Designing a minibinder against a Paramecium ubiquitin-like domain-containing protein

Target sequence, possibly a single domain of the protein: MEPLKIYLRIKRENRVFFFECSLLDPVEILKRKLLPYYKQEIQDMRIYFGDRLLDDKANLQDQAVPNDSCLILKLRKGMSGEWDE

Starting binder, 92 residues: GDDPNTLPLAEKRGDFAIERDPDNPDYVLIRTELPASRVKRVRRVRVENPNGKSRTVKGEVIKYDKDADLATIRVPKAELAKVLPLDFLLSR

Here is the predicted structure of the unmutated complex.
Amino acid sequence: MEPLKIYLRIKRENRVFFFECSLLDPVEILKRKLLPYYKQEIQDMRIYFGDRLLDDKANLQDQAVPNDSCLILKLRKGMSGEWDE
Amino acid sequence: GDDPNTLPLAEKRGDFAIERDPDNPDYVLIRTELPASRVKRVRRVRVENPNGKSRTVKGEVIKYDKDADLATIRVPKAELAKVLPLDFLLSR
Repeated sequence: MEPLKIYLRIKRENRVFFFECSLLDPVEILKRKLLPYYKQEIQDMRIYFGDRLLDDKANLQDQAVPNDSCLILKLRKGMSGEWDE
Repeated sequence: GDDPNTLPLAEKRGDFAIERDPDNPDYVLIRTELPASRVKRVRRVRVENPNGKSRTVKGEVIKYDKDADLATIRVPKAELAKVLPLDFLLSR
């Protein structure tokens, strides 16, 4: 089980999050960890590895997200529909 | 270590955030889940980096969201920078 743990940073603007998770976790799990910090819903969040948009329903291993990666979070304003640039 | 007023956080084990304090540039804000029973007791934060080095810095809970059990803790940037690479972590 310990070989499946990974550590991630997720950045948006001037904020960085530190998460421990499993390679087998779907990306949706990361979004649920972010919910207390924002007033958005999961569909209003996008998480990128480099320029690749990660799929919520696929796990981190299948999407080749390495340990110690830094991911990018972009939000859509819940009422306006505009995504972060 | 044994001080009940010190909140331990580890980069590899914590679900927490660090961000710039837009109103106080000599400080950063740590945001983390914290039970309401601990809010008034927190005076310091002990932060451990991935290499196992740690530093205890003064910390003040300046905001608490009861619905999310989420605390915002203000800490001196210069002291925390001695254990975390804040310029790199908070660069945009």

The site on this ubiquitin-like domain-containing protein centres on the edge of a β-sheet. The binder's second strand pairs with it, binder F16, I18 and R20 forming backbone hydrogen bonds with target F18, V16 and N14, respectively. Between them, binder A17 lies against target R15 and F17, and binder E19 forms a salt bridge with target R15. The preceding binder loop reaches target Y7, R9, F18, F19 and K33. The binder's C-terminal segment meets target R9, K11 and F18, while binder R31, A68 and L70 rest on a target helix at P36 and Y37.

All structures and outcomes here come from computational prediction, and none was measured in the laboratory. Each mutant is made from, and compared with, the reference, meaning the best design so far. Changes always refer to the binder.

1. K12E is predicted to weaken binding. The lysine, in the loop before the pairing strand, lies against target Y7, whereas glutamate finds no lasting partner. Binder E11 also loses its salt bridge with target R9, and binder R20 its backbone pairing with target N14, although new packing appears elsewhere. A long, positive side chain probably suits the tyrosine ring better than a carboxylate does. The starting design remains the reference.

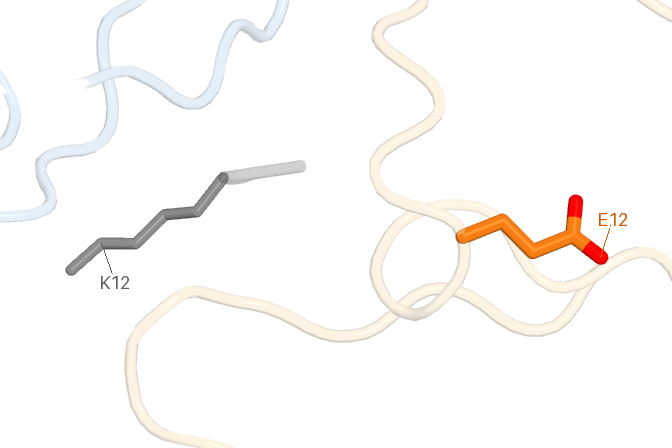
K12E, with the old binder laid onto the new pose; close-ups show the old side chain in gray, the new one in orange and target residues in blue, though none is near enough here. Only one of the repeated predictions is pictured each time, with dashes for its possible hydrogen bonds; the text goes by what most predictions agree on, which may be fewer bonds.

2. R20L/L89Y is predicted to strengthen binding. Leucine at binder position 20 keeps the backbone pairing and packing with target N14, giving up an additional hydrogen bond. In the C-terminal helix, binder Y89 retains the packing on target R9 and F18, adds target V16, and exchanges a backbone hydrogen bond to target K11 for a hydrogen bond to target R9. The ring may cover this face of the sheet more fully, but neither change is tested alone. Both are carried forward in the new reference.

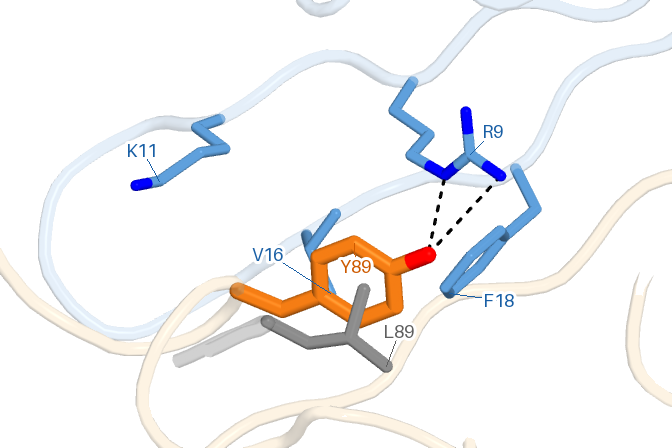
L89Y with target R9, K11, V16 and F18.

3. I18K is predicted to be severely damaging. Binder I18 sits in the middle of the pairing strand, bonded through its backbone to target V16 and leaning on target F18. With lysine there, the binder cannot be placed reliably on the target, so no new contacts can be described. A likely cause is the cost of bringing a charge into a hydrophobic contact.

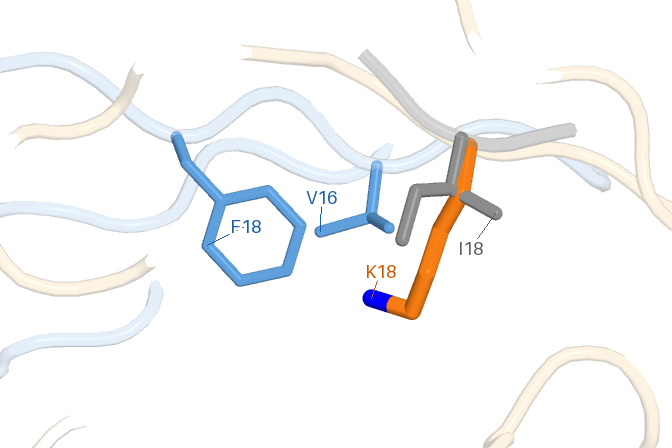
I18K with target V16 and F18.

4. R13K/F16M is predicted to be tolerated. Binder loop position 13 only grazes target E20 with either basic residue. On the pairing strand, methionine preserves both the backbone bond and the packing that phenylalanine makes with target F18, suggesting that a nonpolar side chain can serve here without a ring. With no clear gain, the changes are not kept.

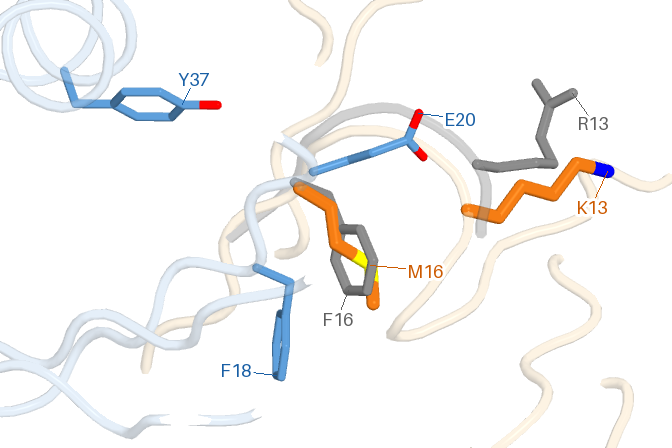
R13K and F16M with target F18, E20 and Y37.

5. I18E/L90G is predicted to diminish binding sharply. The mutant removes the side chains that rest on target F18 and R15, respectively, and yields no trustworthy model of the complex. A charge at binder position 18 may again be responsible, but glycine could also loosen the C-terminal helix, and the two effects cannot be separated.

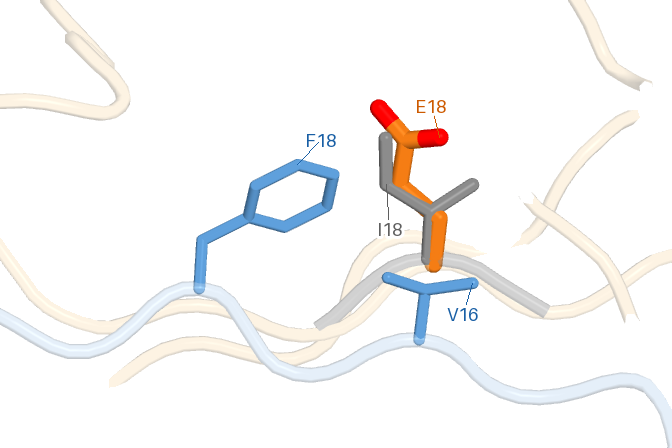
I18E with target V16 and F18.

6. K12Y is predicted to be damaging. Tyrosine might seem able to stack on target Y7, yet it loses the lysine's contact and makes no consistent one of its own. Small additions elsewhere, binder A17 against target R15 and a backbone bond from binder Y89 to target K11, do not compensate. As with glutamate, the loss of a flexible cation is a plausible cause.

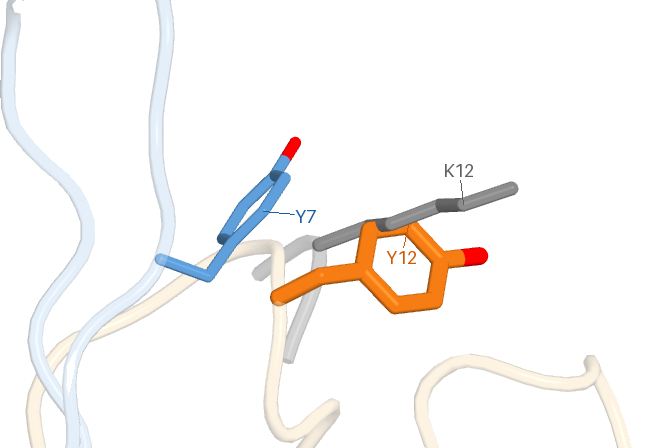
K12Y with target Y7.

7. For I18E/A68M, the prediction is much weaker binding. Binder A68, in a loop, has no persistent target contact in the reference, whereas binder I18 is central to the strand pairing. Once more the binding geometry is uncertain. The methionine's effect is unknown, but charge at position 18 is the feature shared with mutants 3 and 5.

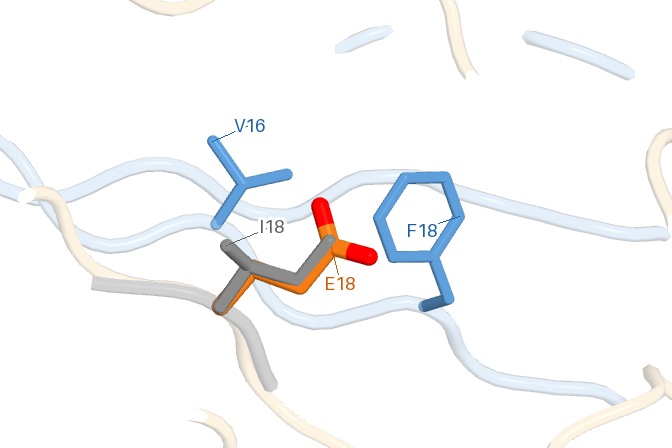
I18E beside target V16 and F18.

8. A17Q is predicted to weaken binding greatly. On the pairing strand, the alanine's methyl group sits against target F17 and Y37. Glutamine touches the same rings, so the contacts alone do not explain the loss. Its amide may give up water in this aromatic niche without finding hydrogen bonds in return.

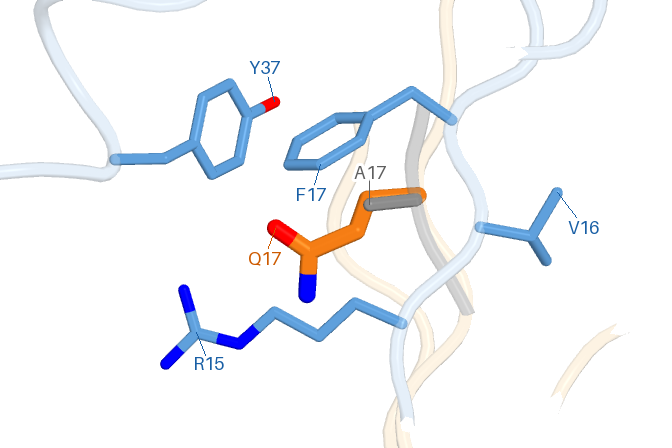
A17Q with target R15, V16, F17 and Y37.

9. A17E is likewise predicted to be highly damaging. Glutamate keeps the packing on target F17 and Y37 and even adds a salt bridge with target R15. Presumably that pairing cannot repay the cost of holding a carboxylate against the rings. A new salt bridge in a model need not mean a better interface.

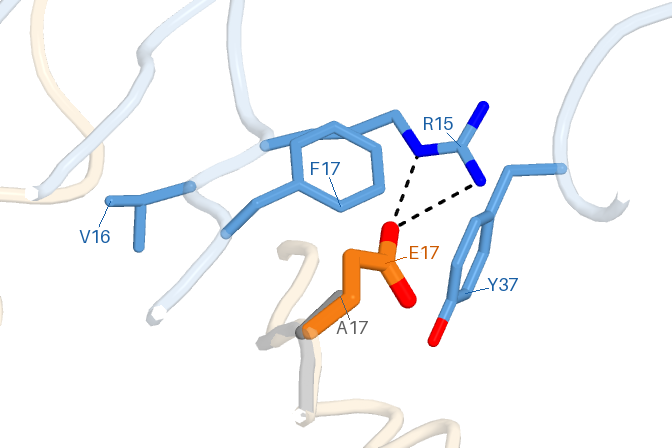
A17E with target R15, V16, F17 and Y37.

10. E19Q is predicted to diminish binding substantially. This strand residue still lies along target R15, but its salt bridge becomes a hydrogen bond from a neutral amide. Other contacts disappear too: binder D15 with the backbone of target E20, binder A17 with target Y37, and binder L90 with target R15. In this reference, the charge pair may help seat the wider interface.

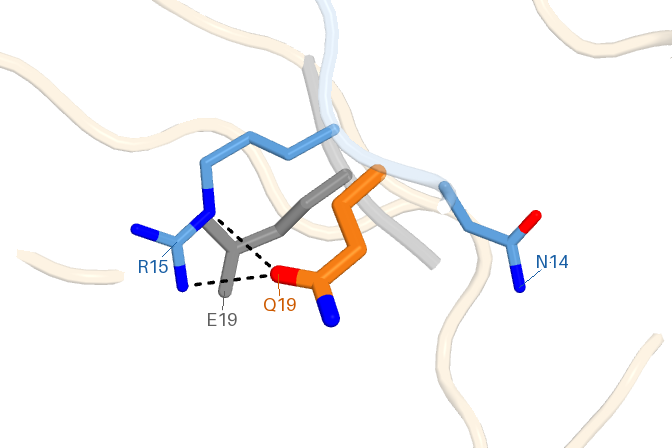
E19Q with target N14 and R15.

11. G14A is predicted to weaken binding. The loop glycine only brushes target F18 and E20, and alanine has no regular contact. Further along, binder A17 exchanges target Y37 for R15, and binder L20 loses its backbone pairing and packing with target N14. Glycine allows backbone angles that alanine disfavors, so the methyl group may alter how the loop leads into the strand.

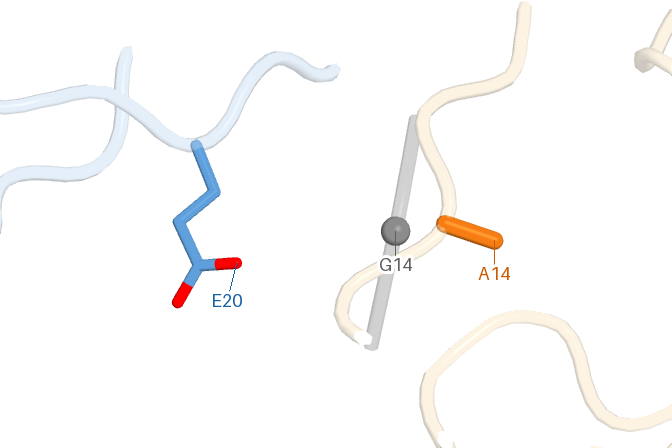
G14A with target E20.

12. A17M is predicted to leave binding about the same. Methionine maintains the contacts with target F17 and Y37 and extends to target R15. Size alone therefore seems not to explain the glutamine and glutamate results, since a longer chain is accepted when flexible and nonpolar. The reference keeps alanine.

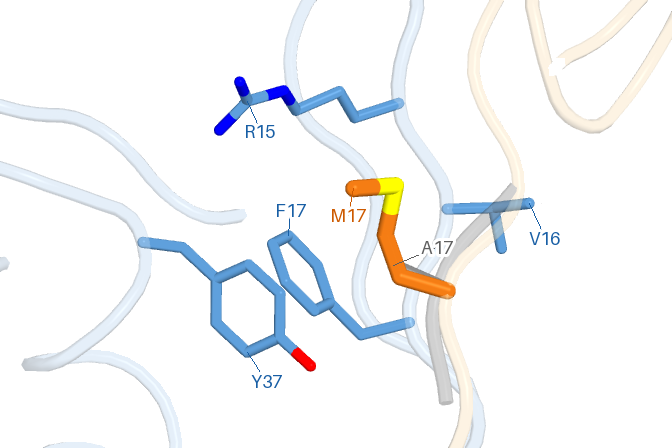
A17M with target R15, V16, F17 and Y37.

13. With A17Y, predicted binding falls steeply. Tyrosine touches target R15, F17 and Y37, as methionine does, and binder I18 gains packing on target V16. However, binder D15 loses its packing on target F19 and K33 and its hydrogen bond to the backbone of target E20. The rigid, polar-tipped ring may fit only by displacing the neighbouring loop.

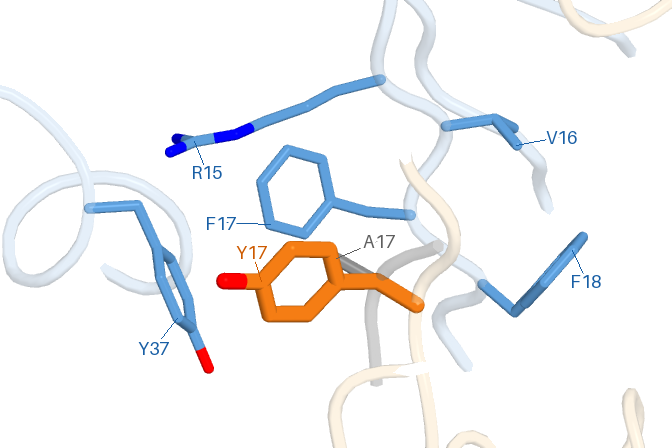
A17Y with target R15, V16, F17, F18 and Y37.

14. F88D is predicted to boost binding. Either residue at this position in the C-terminal helix contacts the target only through a backbone hydrogen bond to K11. Next door, binder Y89 gains a backbone bond to target K11 and loses its hydrogen bond to target R9. Aspartate may suit the basic surroundings better than a ring with no target surface to cover, though no salt bridge appears. This mutant becomes the reference.

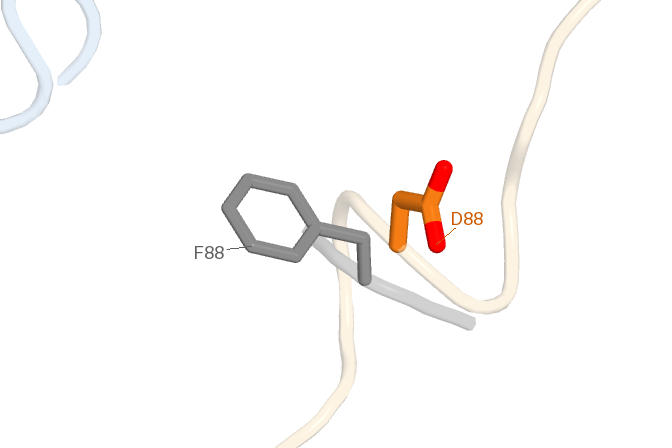
F88D, with no target residue near enough to be drawn.

15. I18V/L90V is predicted to be damaging. Binder V18 preserves the pairing with target V16 and the packing on target F18, but binder V90 leaves target R15 and only skims target N14 and V16. Despite some new contacts elsewhere, binder E11 loses target F18, and binder K12 loses both target Y7 and the salt bridge it makes with target D68 in the reference. The shorter side chains may fill the interface less well, though either change could be responsible.

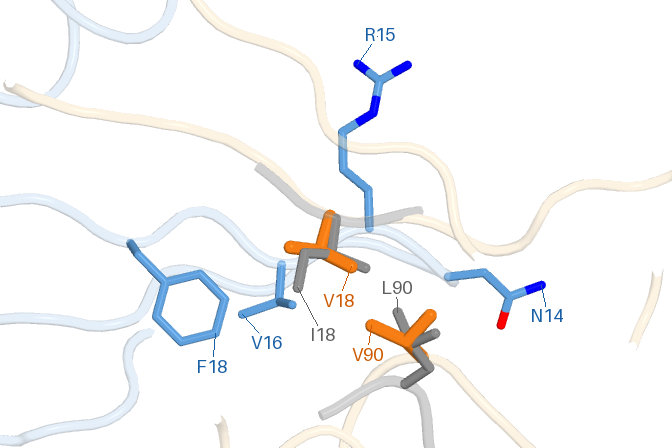
I18V and L90V with target N14, R15, V16 and F18.

16. E19Q, now made in the reference carrying F88D, is predicted to be tolerated. As before, a hydrogen bond replaces the salt bridge with target R15, and binder L90 loses that arginine. Binder Y89 also loses its backbone bond to target K11. This time the contacts of binder D15 and A17 survive, which may explain the milder result: a change's cost can depend on the rest of the sequence. The reference retains glutamate.

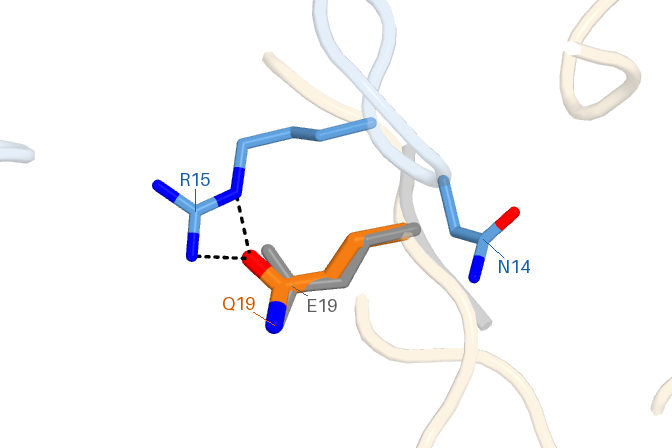
E19Q beside target N14 and R15.

17. L20S/L90R is predicted to weaken binding severely. Serine keeps the pairing with target N14 and adds a hydrogen bond to it, while arginine gives up the leucine's packing on target R15 and scarcely reaches target K11. Binder K12 loses its salt bridge with target D68, and binder D15 its contacts with target F19 and E20. Repulsion between the new arginine and these basic target residues, K11 and R15, is plausible, but the serine may contribute.

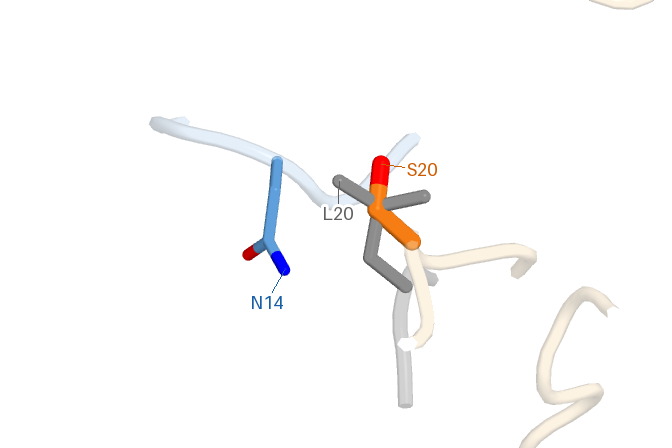
L20S with target N14.

18. T32I is predicted to be advantageous. Neither residue at this position on the binder's third strand has a sustained target contact, and the one gain is that binder A68 settles against target P36. Isoleucine favors β-strands and could improve packing within the binder, so the effect is probably indirect. The change joins the reference.

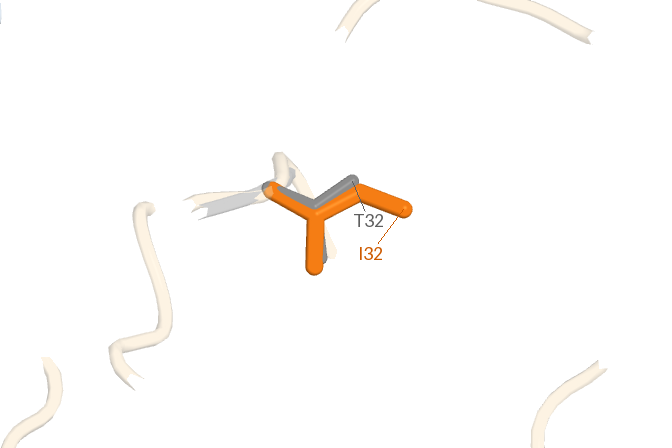
T32I, with no target residue near enough to be drawn.

19. K12R/A68W is predicted to make little difference to binding. Arginine reproduces the lysine's packing on target Y7 and salt bridge with target D68, consistent with a preference for a long cation. Tryptophan at binder position 68 covers target L35 as well as P36, without a net benefit for the pair. Neither change is kept.

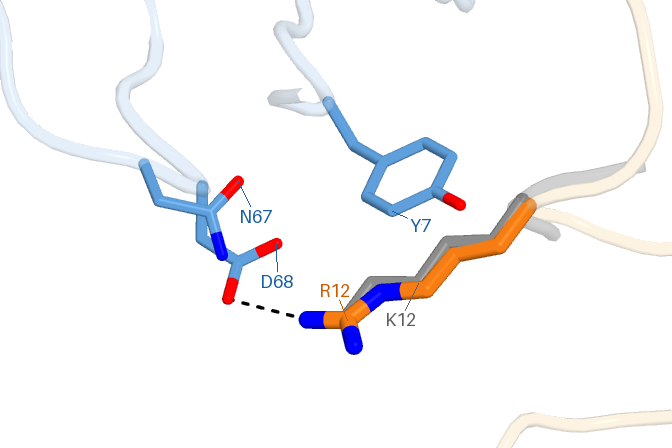
K12R with target Y7, N67 and D68.

The best design is mutant 18, which carries R20L/T32I/F88D/L89Y. Its interface is modelled with confidence, and it is predicted to bind far better than the starting design.

Final sequence: GDDPNTLPLAEKRGDFAIELDPDNPDYVLIRIELPASRVKRVRRVRVENPNGKSRTVKGEVIKYDKDADLATIRVPKAELAKVLPLDDYLSR

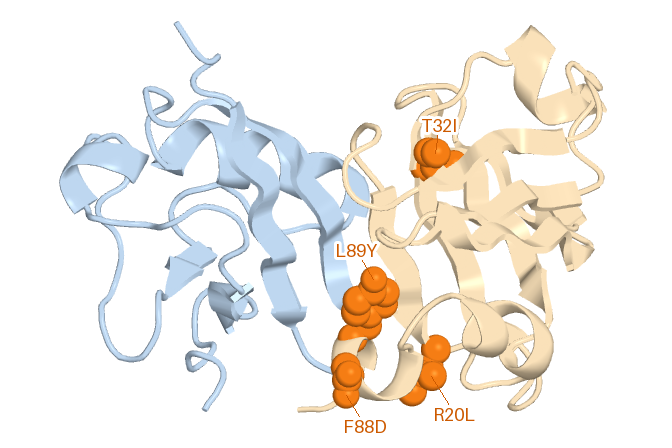
The whole final complex, with the target in pale blue, the binder in pale orange and the side chains that differ from the start as orange spheres.

For this target, the predictions favor a binder strand whose positions 16, 18 and 20 pair with the backbone of target F18, V16 and N14, and whose side chains are mostly nonpolar. Binder position 18 does best with isoleucine against target F18, and every mutant with a charge there fares very poorly. Binder position 16 accepts phenylalanine or methionine. Binder position 17, facing target F17 and Y37, suits alanine or methionine, while glutamine, glutamate and tyrosine are strongly disfavored. Glutamate at binder position 19 is the safer partner for target R15, although its importance depends on context.

Around the strand, the predictions favor lysine or arginine at binder position 12, beside target Y7 and D68, and glycine at binder position 14. In the binder's C-terminal helix they favor D88 near target K11, Y89 on target F18 (introduced together with binder L20), and L90 on target R15, although that leucine is only ever replaced alongside another change. Isoleucine at binder position 32 appears to help from outside the interface. The changes to avoid are those that put charged or polar groups against the target's aromatic patches from the middle of the strand, or that pull the adjoining loop off the target, even when they add a contact of their own.